Client: The target is catabolite repression HPr from Eubacteriales: MISREMEIKIPSGLDPSTIALFIQIASQYDSSVYVEVKNKKVNAKSIMGMMTLGVPAGGKINVIAKGDDETKAIEHIGKYLNNDLAH

The starting nanobody, numbered sequentially, is: QVQLQESGGGLVQAGGSLRLSCAASRSLDDFVLVNWYRQPPGMQRELVATIIAFGVLNYADSVKGRFTISRDRARNTVYLQMNSLKPEDTGVYYCNARLDSPDPDAKNKYWGQGTQVTVSS

Predicted starting complex, target first:
């Protein structure tokens, strides 16, 4: 299990389009993935869960992955939130 | 619980076009996302295109500008329009969909049986 705090460096923060792509990235991995903000912990692969978060640019979230591909999941999500992906 | 059925595959010459269909047994609005994957001969299955909630689209770099994913909610069908086909696009194409769930361990992914696409030079 890997737990990592990440800053949202995407200019729009976690808006619906950013959340949709986050979910798509998380969904590529077999590992369970959660996002935790304050007292909320939600399935990172769930549209209903992720839409409750409302995190602006510069906000911080905790990303938790557990499974055989947990390292790849955390690294990919980290690059996305750091605004490092070409997509 | 969910059935996905692909159709529209076949033999086509390079530069040609095909439209694949993925018919779902339930409302498309129940899915977080619907993917198209392909498996080239002797290679691993790879993601081609995704249609995500809110109409957000994502494509593999190798198909951008040539392939278009779309949906028809009335027919519960997702399409993959494939233009300017190349021999490298040859493979078995699968649709895959995931229902929304608060439980990350839920068994909520579904696969179709696949449809063969062959692009001759």
């Amino acid at each position: 299990m890997i737990s990592r705090e990440m800053e949202i460096k995407i200019p729009s923060g976690l808006d619906p389009s950013t959340i949709a792509l986050f979910i798509q990235i998380a969904s590529q991995y077999d590992s369970s993935v959660y996002v935790e903000v304050k007292n909320k912990k939600v399935n990172a692969k769930s549209i209903m869960g992720m839409m409750t978060l409302g995190v602006p640019a510069g906000g911080k979230i905790n990303v938790i992955a557990k499974g055989d591909d947990e390292t790849k999941a955390i690294e990919h999500i980290g690059k996305y939130l750091n605004n490092d992906l070409a997509h | 619980q969910v059935q996905l059925q692909e159709s529209g595959g076949g033999l086509v010459q390079a530069g040609g076009s095909l439209r694949l269909s993925c018919a779902a047994s339930r409302s498309l609005d129940d899915f977080v996302l619907v993917n198209w994957y392909r498996q080239p001969p002797g290679m691993q299955r790879e993601l081609v295109a995704t249609i995500i909630a809110f109409g957000v689209l994502n494509y593999a770099d190798s198909v951008k500008g040539r392939f278009t994913i779309s949906r028809d909610r009335a027919r519960n069908t997702v399409y993959l329009q494939m233009n300017s086909l190349k021999p490298e696009d040859t493979g078995v194409y699968y649709c895959n969909a995931r229902l929304d769930s608060p439980d990350p361990d839920a068994k909520n992914k579904y696969w179709g049986q696949g449809t063969q696409v062959t692009v001759s030079s």

Consultant: All structures and effects here come from prediction; nobody has measured binding.

Client: What happens with the nanobody mutations phenylalanine 54 to methionine, proline 102 to glutamine and aspartate 105 to histidine?

Consultant: The calculation strongly disfavors this mutant and cannot place it reliably. In the baseline, Phe54 in CDR2 rests against the target's Pro16, Ile47 and Met51. In CDR3, Asp105 hydrogen-bonds to target Ser32, while Pro102 only grazes the surface. Flexible methionine may fill that hydrophobic patch less well than a ring.

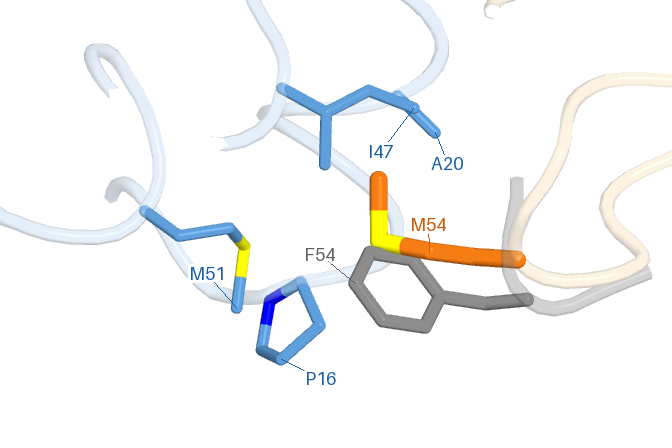
Phenylalanine 54 to methionine near target Pro16, Ile47 and Met51, with the old side chain gray, the new orange and target residues blue. Each close-up shows one of several predicted models, with close polar atoms joined by dashes; the text goes by what most predictions agree on, which may be fewer bonds.

Client: And isoleucine 52 to valine with serine 101 to threonine?

Consultant: It is predicted to bind worse. The shorter Val52 keeps the target's Ala20 and Gln24 but misses Leu21, which the nanobody's Val56 also releases. The backbone hydrogen bond from position 101 moves from target Asn43 to Ser46. Either change could be responsible.

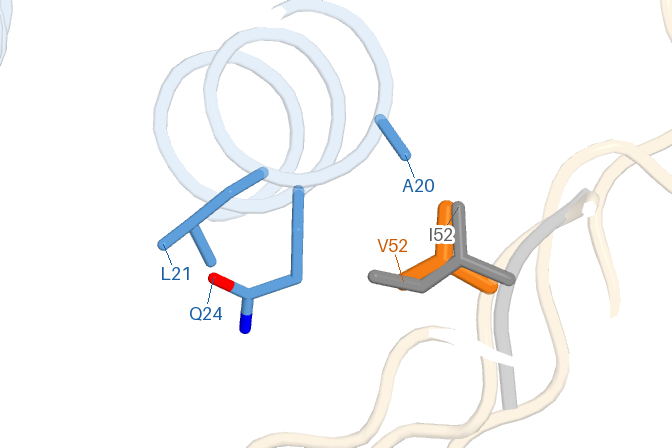
Isoleucine 52 to valine beside target Ala20, Leu21 and Gln24.

Client: What about asparagine 58 to leucine and serine 101 to tyrosine?

Consultant: Predicted binding is far worse, with no dependable docking. Asn58 in CDR2 touches the target's Leu21 and hydrogen-bonds to its Gln24, a bond leucine cannot make. Tyrosine may also crowd the place where Ser101 meets target Asn43.

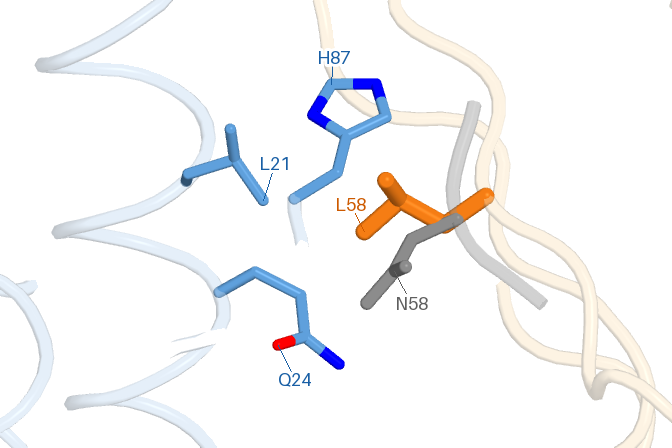
Asparagine 58 to leucine near target Leu21 and Gln24.

Client: How do leucine 33 to tyrosine and phenylalanine 54 to isoleucine fare?

Consultant: They are heavily disfavored, and the complex becomes uncertain. Leu33 in CDR1 lies against the target's helical Gln24, where a ring may not fit. Isoleucine at 54 stays hydrophobic but offers the target a smaller, branched surface.

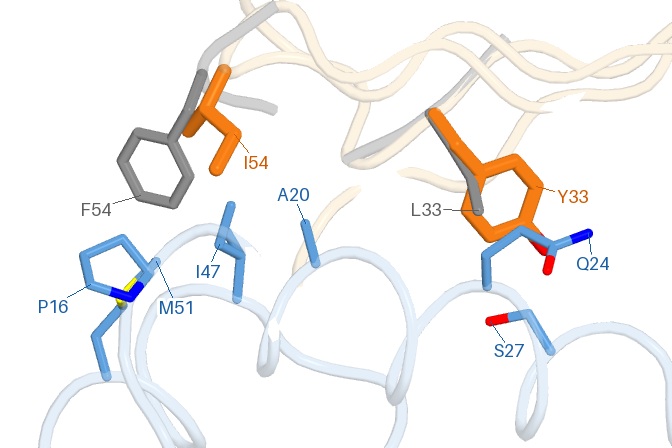
Leucine 33 to tyrosine and phenylalanine 54 to isoleucine, with target Pro16, Gln24, Ile47 and Met51.

Client: Suppose we take asparagine 58 to lysine, arginine 98 to tyrosine and aspartate 100 to asparagine?

Consultant: The calculation disfavors that sharply and finds no convincing arrangement. In CDR3, Arg98 hydrogen-bonds to the target's Ser27 and Lys45 backbone. Asp100 bonds to target Ser46 and the backbone of Ile47 and Met48, where a helix begins. Exposed backbone amides at such a spot generally welcome a negative charge, which asparagine lacks. The nanobody's Asn58 link to target Gln24 is at risk too.

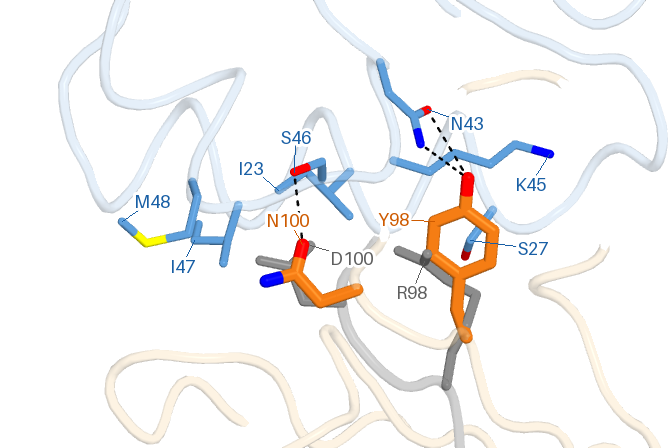
Arginine 98 to tyrosine and aspartate 100 to asparagine, with target Ser27, Lys45, Ser46, Ile47 and Met48.

Client: What of asparagine 58 to leucine paired with proline 104 to lysine?

Consultant: This mutant is predicted to bind much worse, and its position is unresolved. Leucine again removes the group that bonds to target Gln24. Lysine puts a long, charged chain where compact Pro104 in CDR3 meets the target's strand residues Ser32, Tyr34 and Asn43.

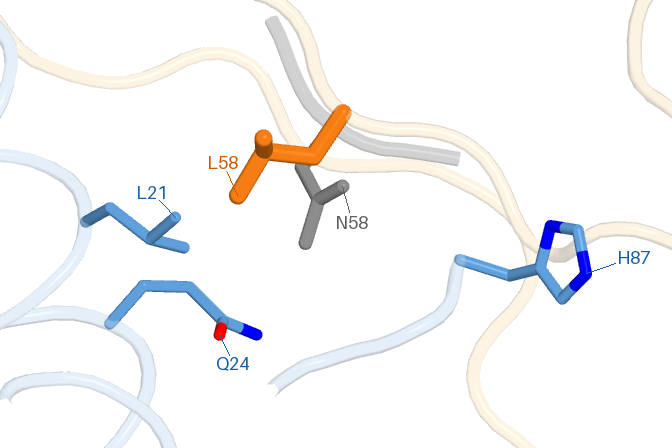
Asparagine 58 to leucine beside target Leu21 and Gln24.

Client: And threonine 50 to glutamate, isoleucine 52 to histidine and arginine 98 to leucine?

Consultant: Strongly disfavored, with no trustworthy binding mode. Thr50 and Ile52 in CDR2 face the target's helix around Gln24, and larger or more polar replacements may sit badly there. Leucine at 98 has no side-chain group to bond with target Ser27.

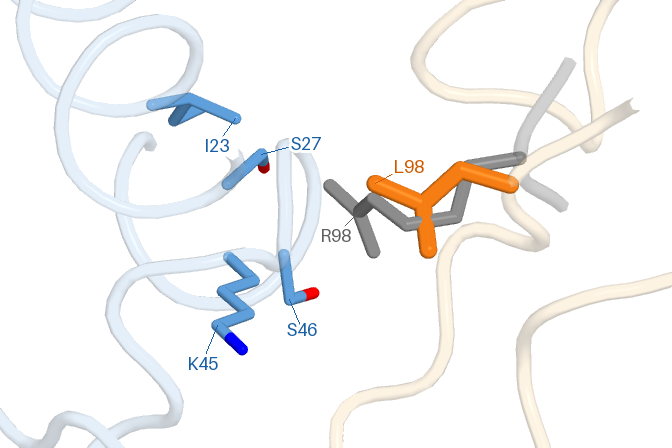
Arginine 98 to leucine near target Ser27 and Lys45.

Client: What do isoleucine 52 to valine, valine 56 to isoleucine and proline 102 to glutamate do?

Consultant: Predicted binding is about unchanged, so the baseline stays. Val52 and Ile56 both touch the target's Ala20 but miss Leu21, and Glu102 remains peripheral. The nanobody's Asn58 gains packing against target Gln24, while its Pro104 and Asp105 lose hold of target Ser32. Since this mutant tolerates Val52, losing that Leu21 contact need not be costly.

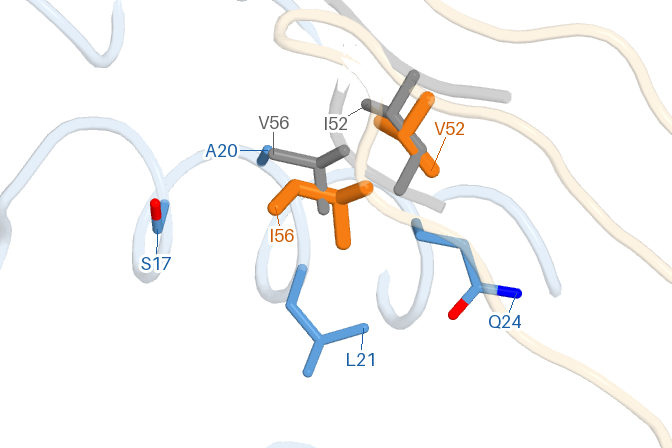
Isoleucine 52 to valine and valine 56 to isoleucine, with target Ser17, Ala20, Leu21 and Gln24.

Client: How about valine 56 to methionine and proline 104 to methionine?

Consultant: The calculation disfavors the pair. Val56 touches the target's Ser17, Ala20 and Leu21, whereas Met56 keeps only Ser17. Met104 retains proline's partners, but elsewhere the nanobody's Arg98 loses its bond to target Ser27. A branched residue may suit position 56 better than a long, flexible one.

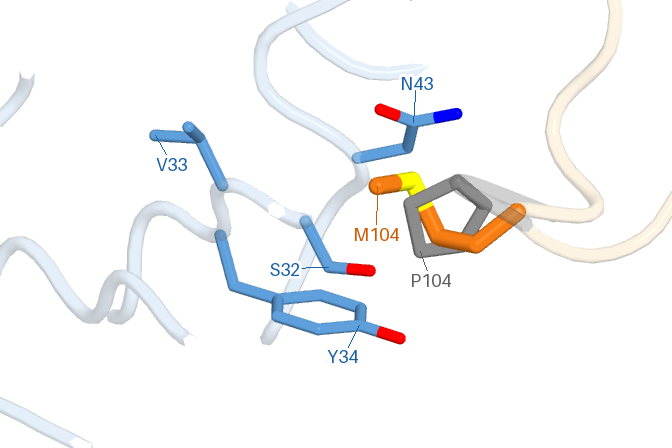
Proline 104 to methionine against target Ser32, Tyr34 and Asn43.

Client: And phenylalanine 54 to tryptophan, asparagine 58 to aspartate and aspartate 105 to serine?

Consultant: This one is expected to bind worse. Trp54 keeps the target's Ile47 and Met51 but trades Pro16 for Ala20, and the nanobody's Ala53 and Asp100 lose packing against Ile47. Asp58 drops the hydrogen bond to target Gln24, and Ser105 the one to target Ser32. Those losses plausibly add up.

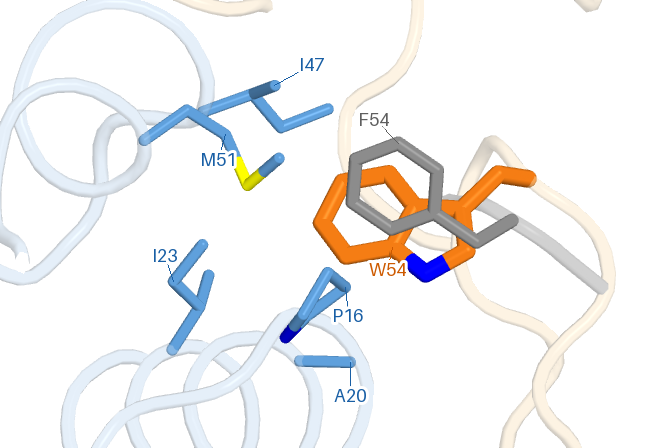
Phenylalanine 54 to tryptophan among target Pro16, Ala20, Ile47 and Met51.

Client: What about threonine 50 to alanine, valine 56 to isoleucine and proline 104 to alanine?

Consultant: The calculation favors this mutant, and it becomes the baseline with all three mutations. Ala50 still touches the target's Gln24, and Ile56 keeps Ser17, Ala20 and Leu21. Ala104 holds target Tyr34 and Asn43 but leaves Ser32. The nanobody's Asn35 gains a hydrogen bond to target Gln24, perhaps because Ala50 makes room, though no mutation can be credited alone.

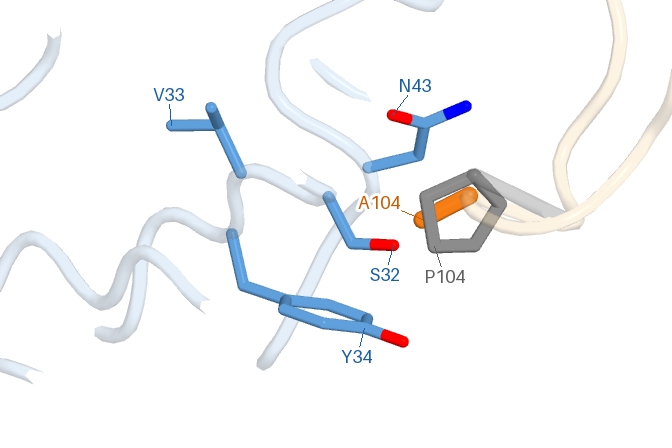
Proline 104 to alanine beside target Ser32, Tyr34 and Asn43.

Client: From there, what of arginine 98 to threonine, alanine 104 to arginine and aspartate 105 to asparagine?

Consultant: It is predicted to bind far worse and has no settled placement. Baseline Arg98 lies close to the target's like-charged Lys45, but also bonds to Ser27, which threonine may be too short to reach. Arg104 adds bulk by target Tyr34, and Asn105 could weaken the bond to target Ser32.

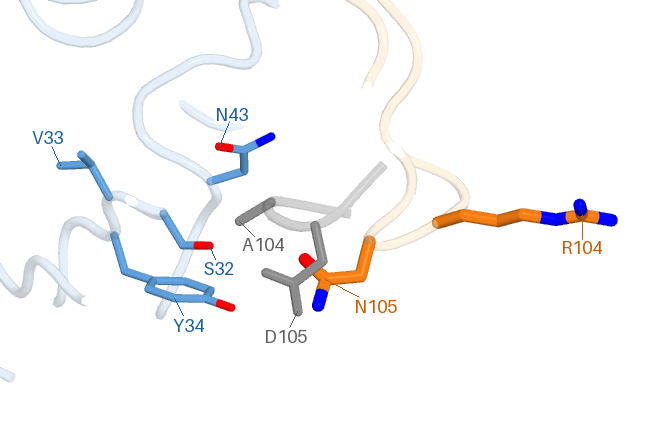
Alanine 104 to arginine and aspartate 105 to asparagine, overlaid on the baseline pose near target Ser32, Tyr34 and Asn43.

Client: And alanine 53 to isoleucine with arginine 98 to glutamate?

Consultant: Predicted binding is better, and both mutations join the baseline. Ile53 in CDR2 presents a larger hydrophobic side chain to the target's Ile47. Glu98 keeps the bond to target Ser27 and still lies against Lys45, though without bonding to its backbone. Removing the positive charge there probably relieves repulsion, but the two effects are not separated. The nanobody's Ala104 backbone and Asp105 gain bonds to target Ser32 and Tyr34, respectively, while its Asp100 loses the bond to target Met48.

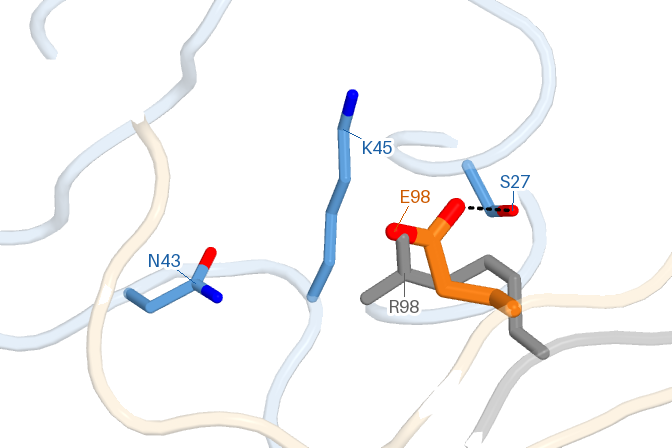
Arginine 98 to glutamate near target Ser27, Asn43 and Lys45.

Client: What happens with phenylalanine 54 to methionine, aspartate 100 to leucine and lysine 109 to glutamine?

Consultant: The calculation strongly disfavors them and leaves the docking in doubt. Lys109 in CDR3 bonds to the target's Ser27 backbone and sits near Lys45, so glutamine might ease some repulsion. However, Leu100 cannot replace aspartate's bonds to target Ser46 and Ile47, and position 54 loses its ring.

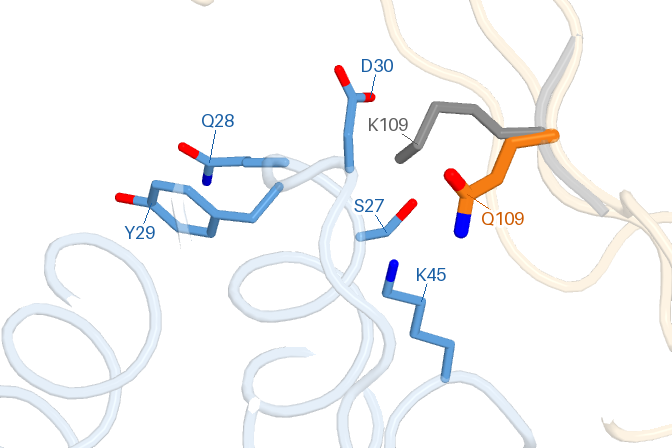
Lysine 109 to glutamine, overlaid on the baseline pose near target Ser27, Asp30 and Lys45.

Client: How do leucine 33 to phenylalanine, isoleucine 56 to leucine and glutamate 98 to threonine compare?

Consultant: They are predicted to bind much worse, with no credible fit. Leu33 now nestles among the target's Ile23, Gln24 and Ser27, possibly too snugly for a ring. Leucine at 56 changes the branching against the same helix, and threonine gives up glutamate's reach and charge beside target Lys45.

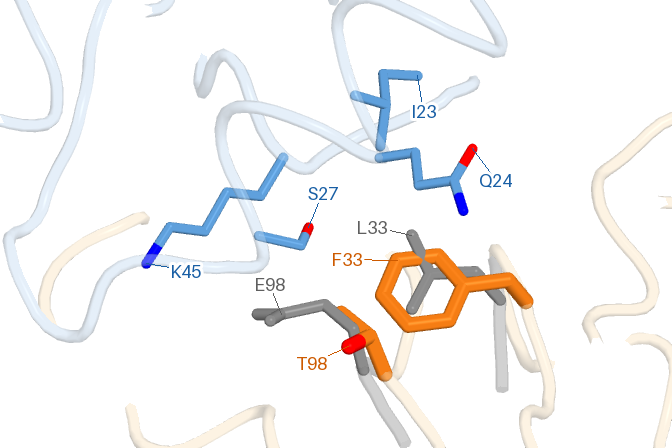
Leucine 33 to phenylalanine and glutamate 98 to threonine, with target Ile23, Gln24, Ser27 and Lys45.

Client: And alanine 50 to serine, serine 101 to glutamine and alanine 104 to tyrosine?

Consultant: This mutant is heavily disfavored, although it still docks. Ser50 bonds to the target's Gln24, but the nanobody's Asn35 loses its own bond there. Gln101 keeps the backbone link to target Asn43. Tyr104 touches target Tyr34 but lets go of Ser32 and Asn43, perhaps through bulk. These shifts do not fully explain so large a drop.

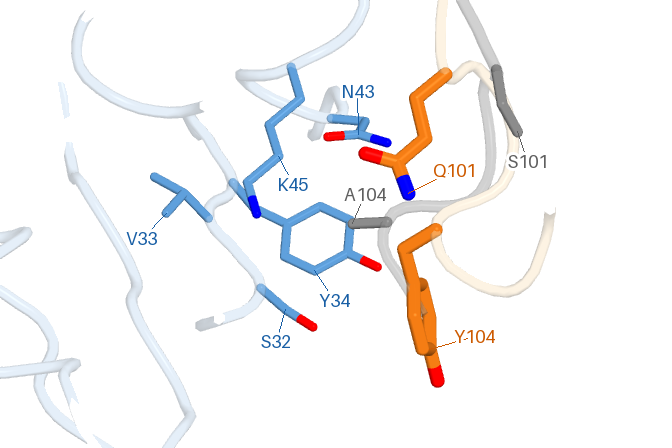
Serine 101 to glutamine and alanine 104 to tyrosine, with target Ser32, Tyr34 and Asn43.

Client: Which design is best overall?

Consultant: The one carrying Ala50, Ile53, Ile56, Glu98 and Ala104. It is predicted to bind far better than the start, with moderate confidence in its interface: QVQLQESGGGLVQAGGSLRLSCAASRSLDDFVLVNWYRQPPGMQRELVAAIIIFGILNYADSVKGRFTISRDRARNTVYLQMNSLKPEDTGVYYCNAELDSPDADAKNKYWGQGTQVTVSS

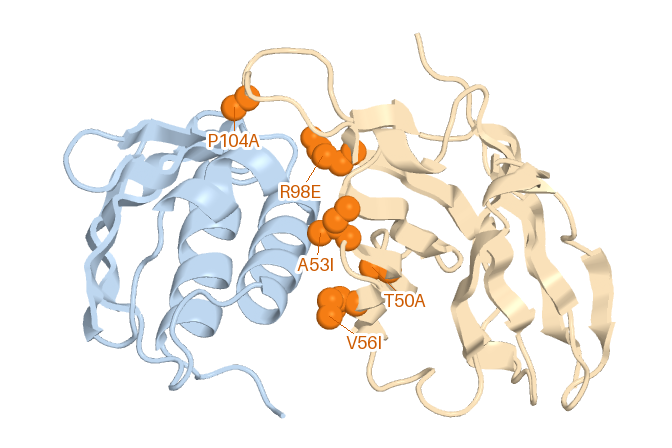
The final complex, with the target pale blue, the nanobody pale orange and side chains that differ from the start as orange spheres.

Client: So what does this target want from a binder?

Consultant: The predictions favor hydrophobic cover for the target's Pro16, Ala20, Leu21 and Ile47, supplied by Phe54 and isoleucines at 52, 53 and 56. Around target Gln24, they favor Leu33, a small Ala50, and hydrogen bonds from Asn35 and Asn58.

In CDR3, they favor acidic side chains: Glu98 by the target's Ser27 and Lys45, Asp100 by Ser46 and the Ile47 backbone, and Asp105 by Ser32 and Tyr34. The nanobody's Ser101 and Ala104 stay small and bond through their backbones.

They disfavor mutants with rings at 33, bulk at 101 or 104, short or hydrophobic residues at 98, or replacements for Phe54, Asn58, Asp100 or Asp105. Every mutant combines mutations, so each preference at a single position remains an inference.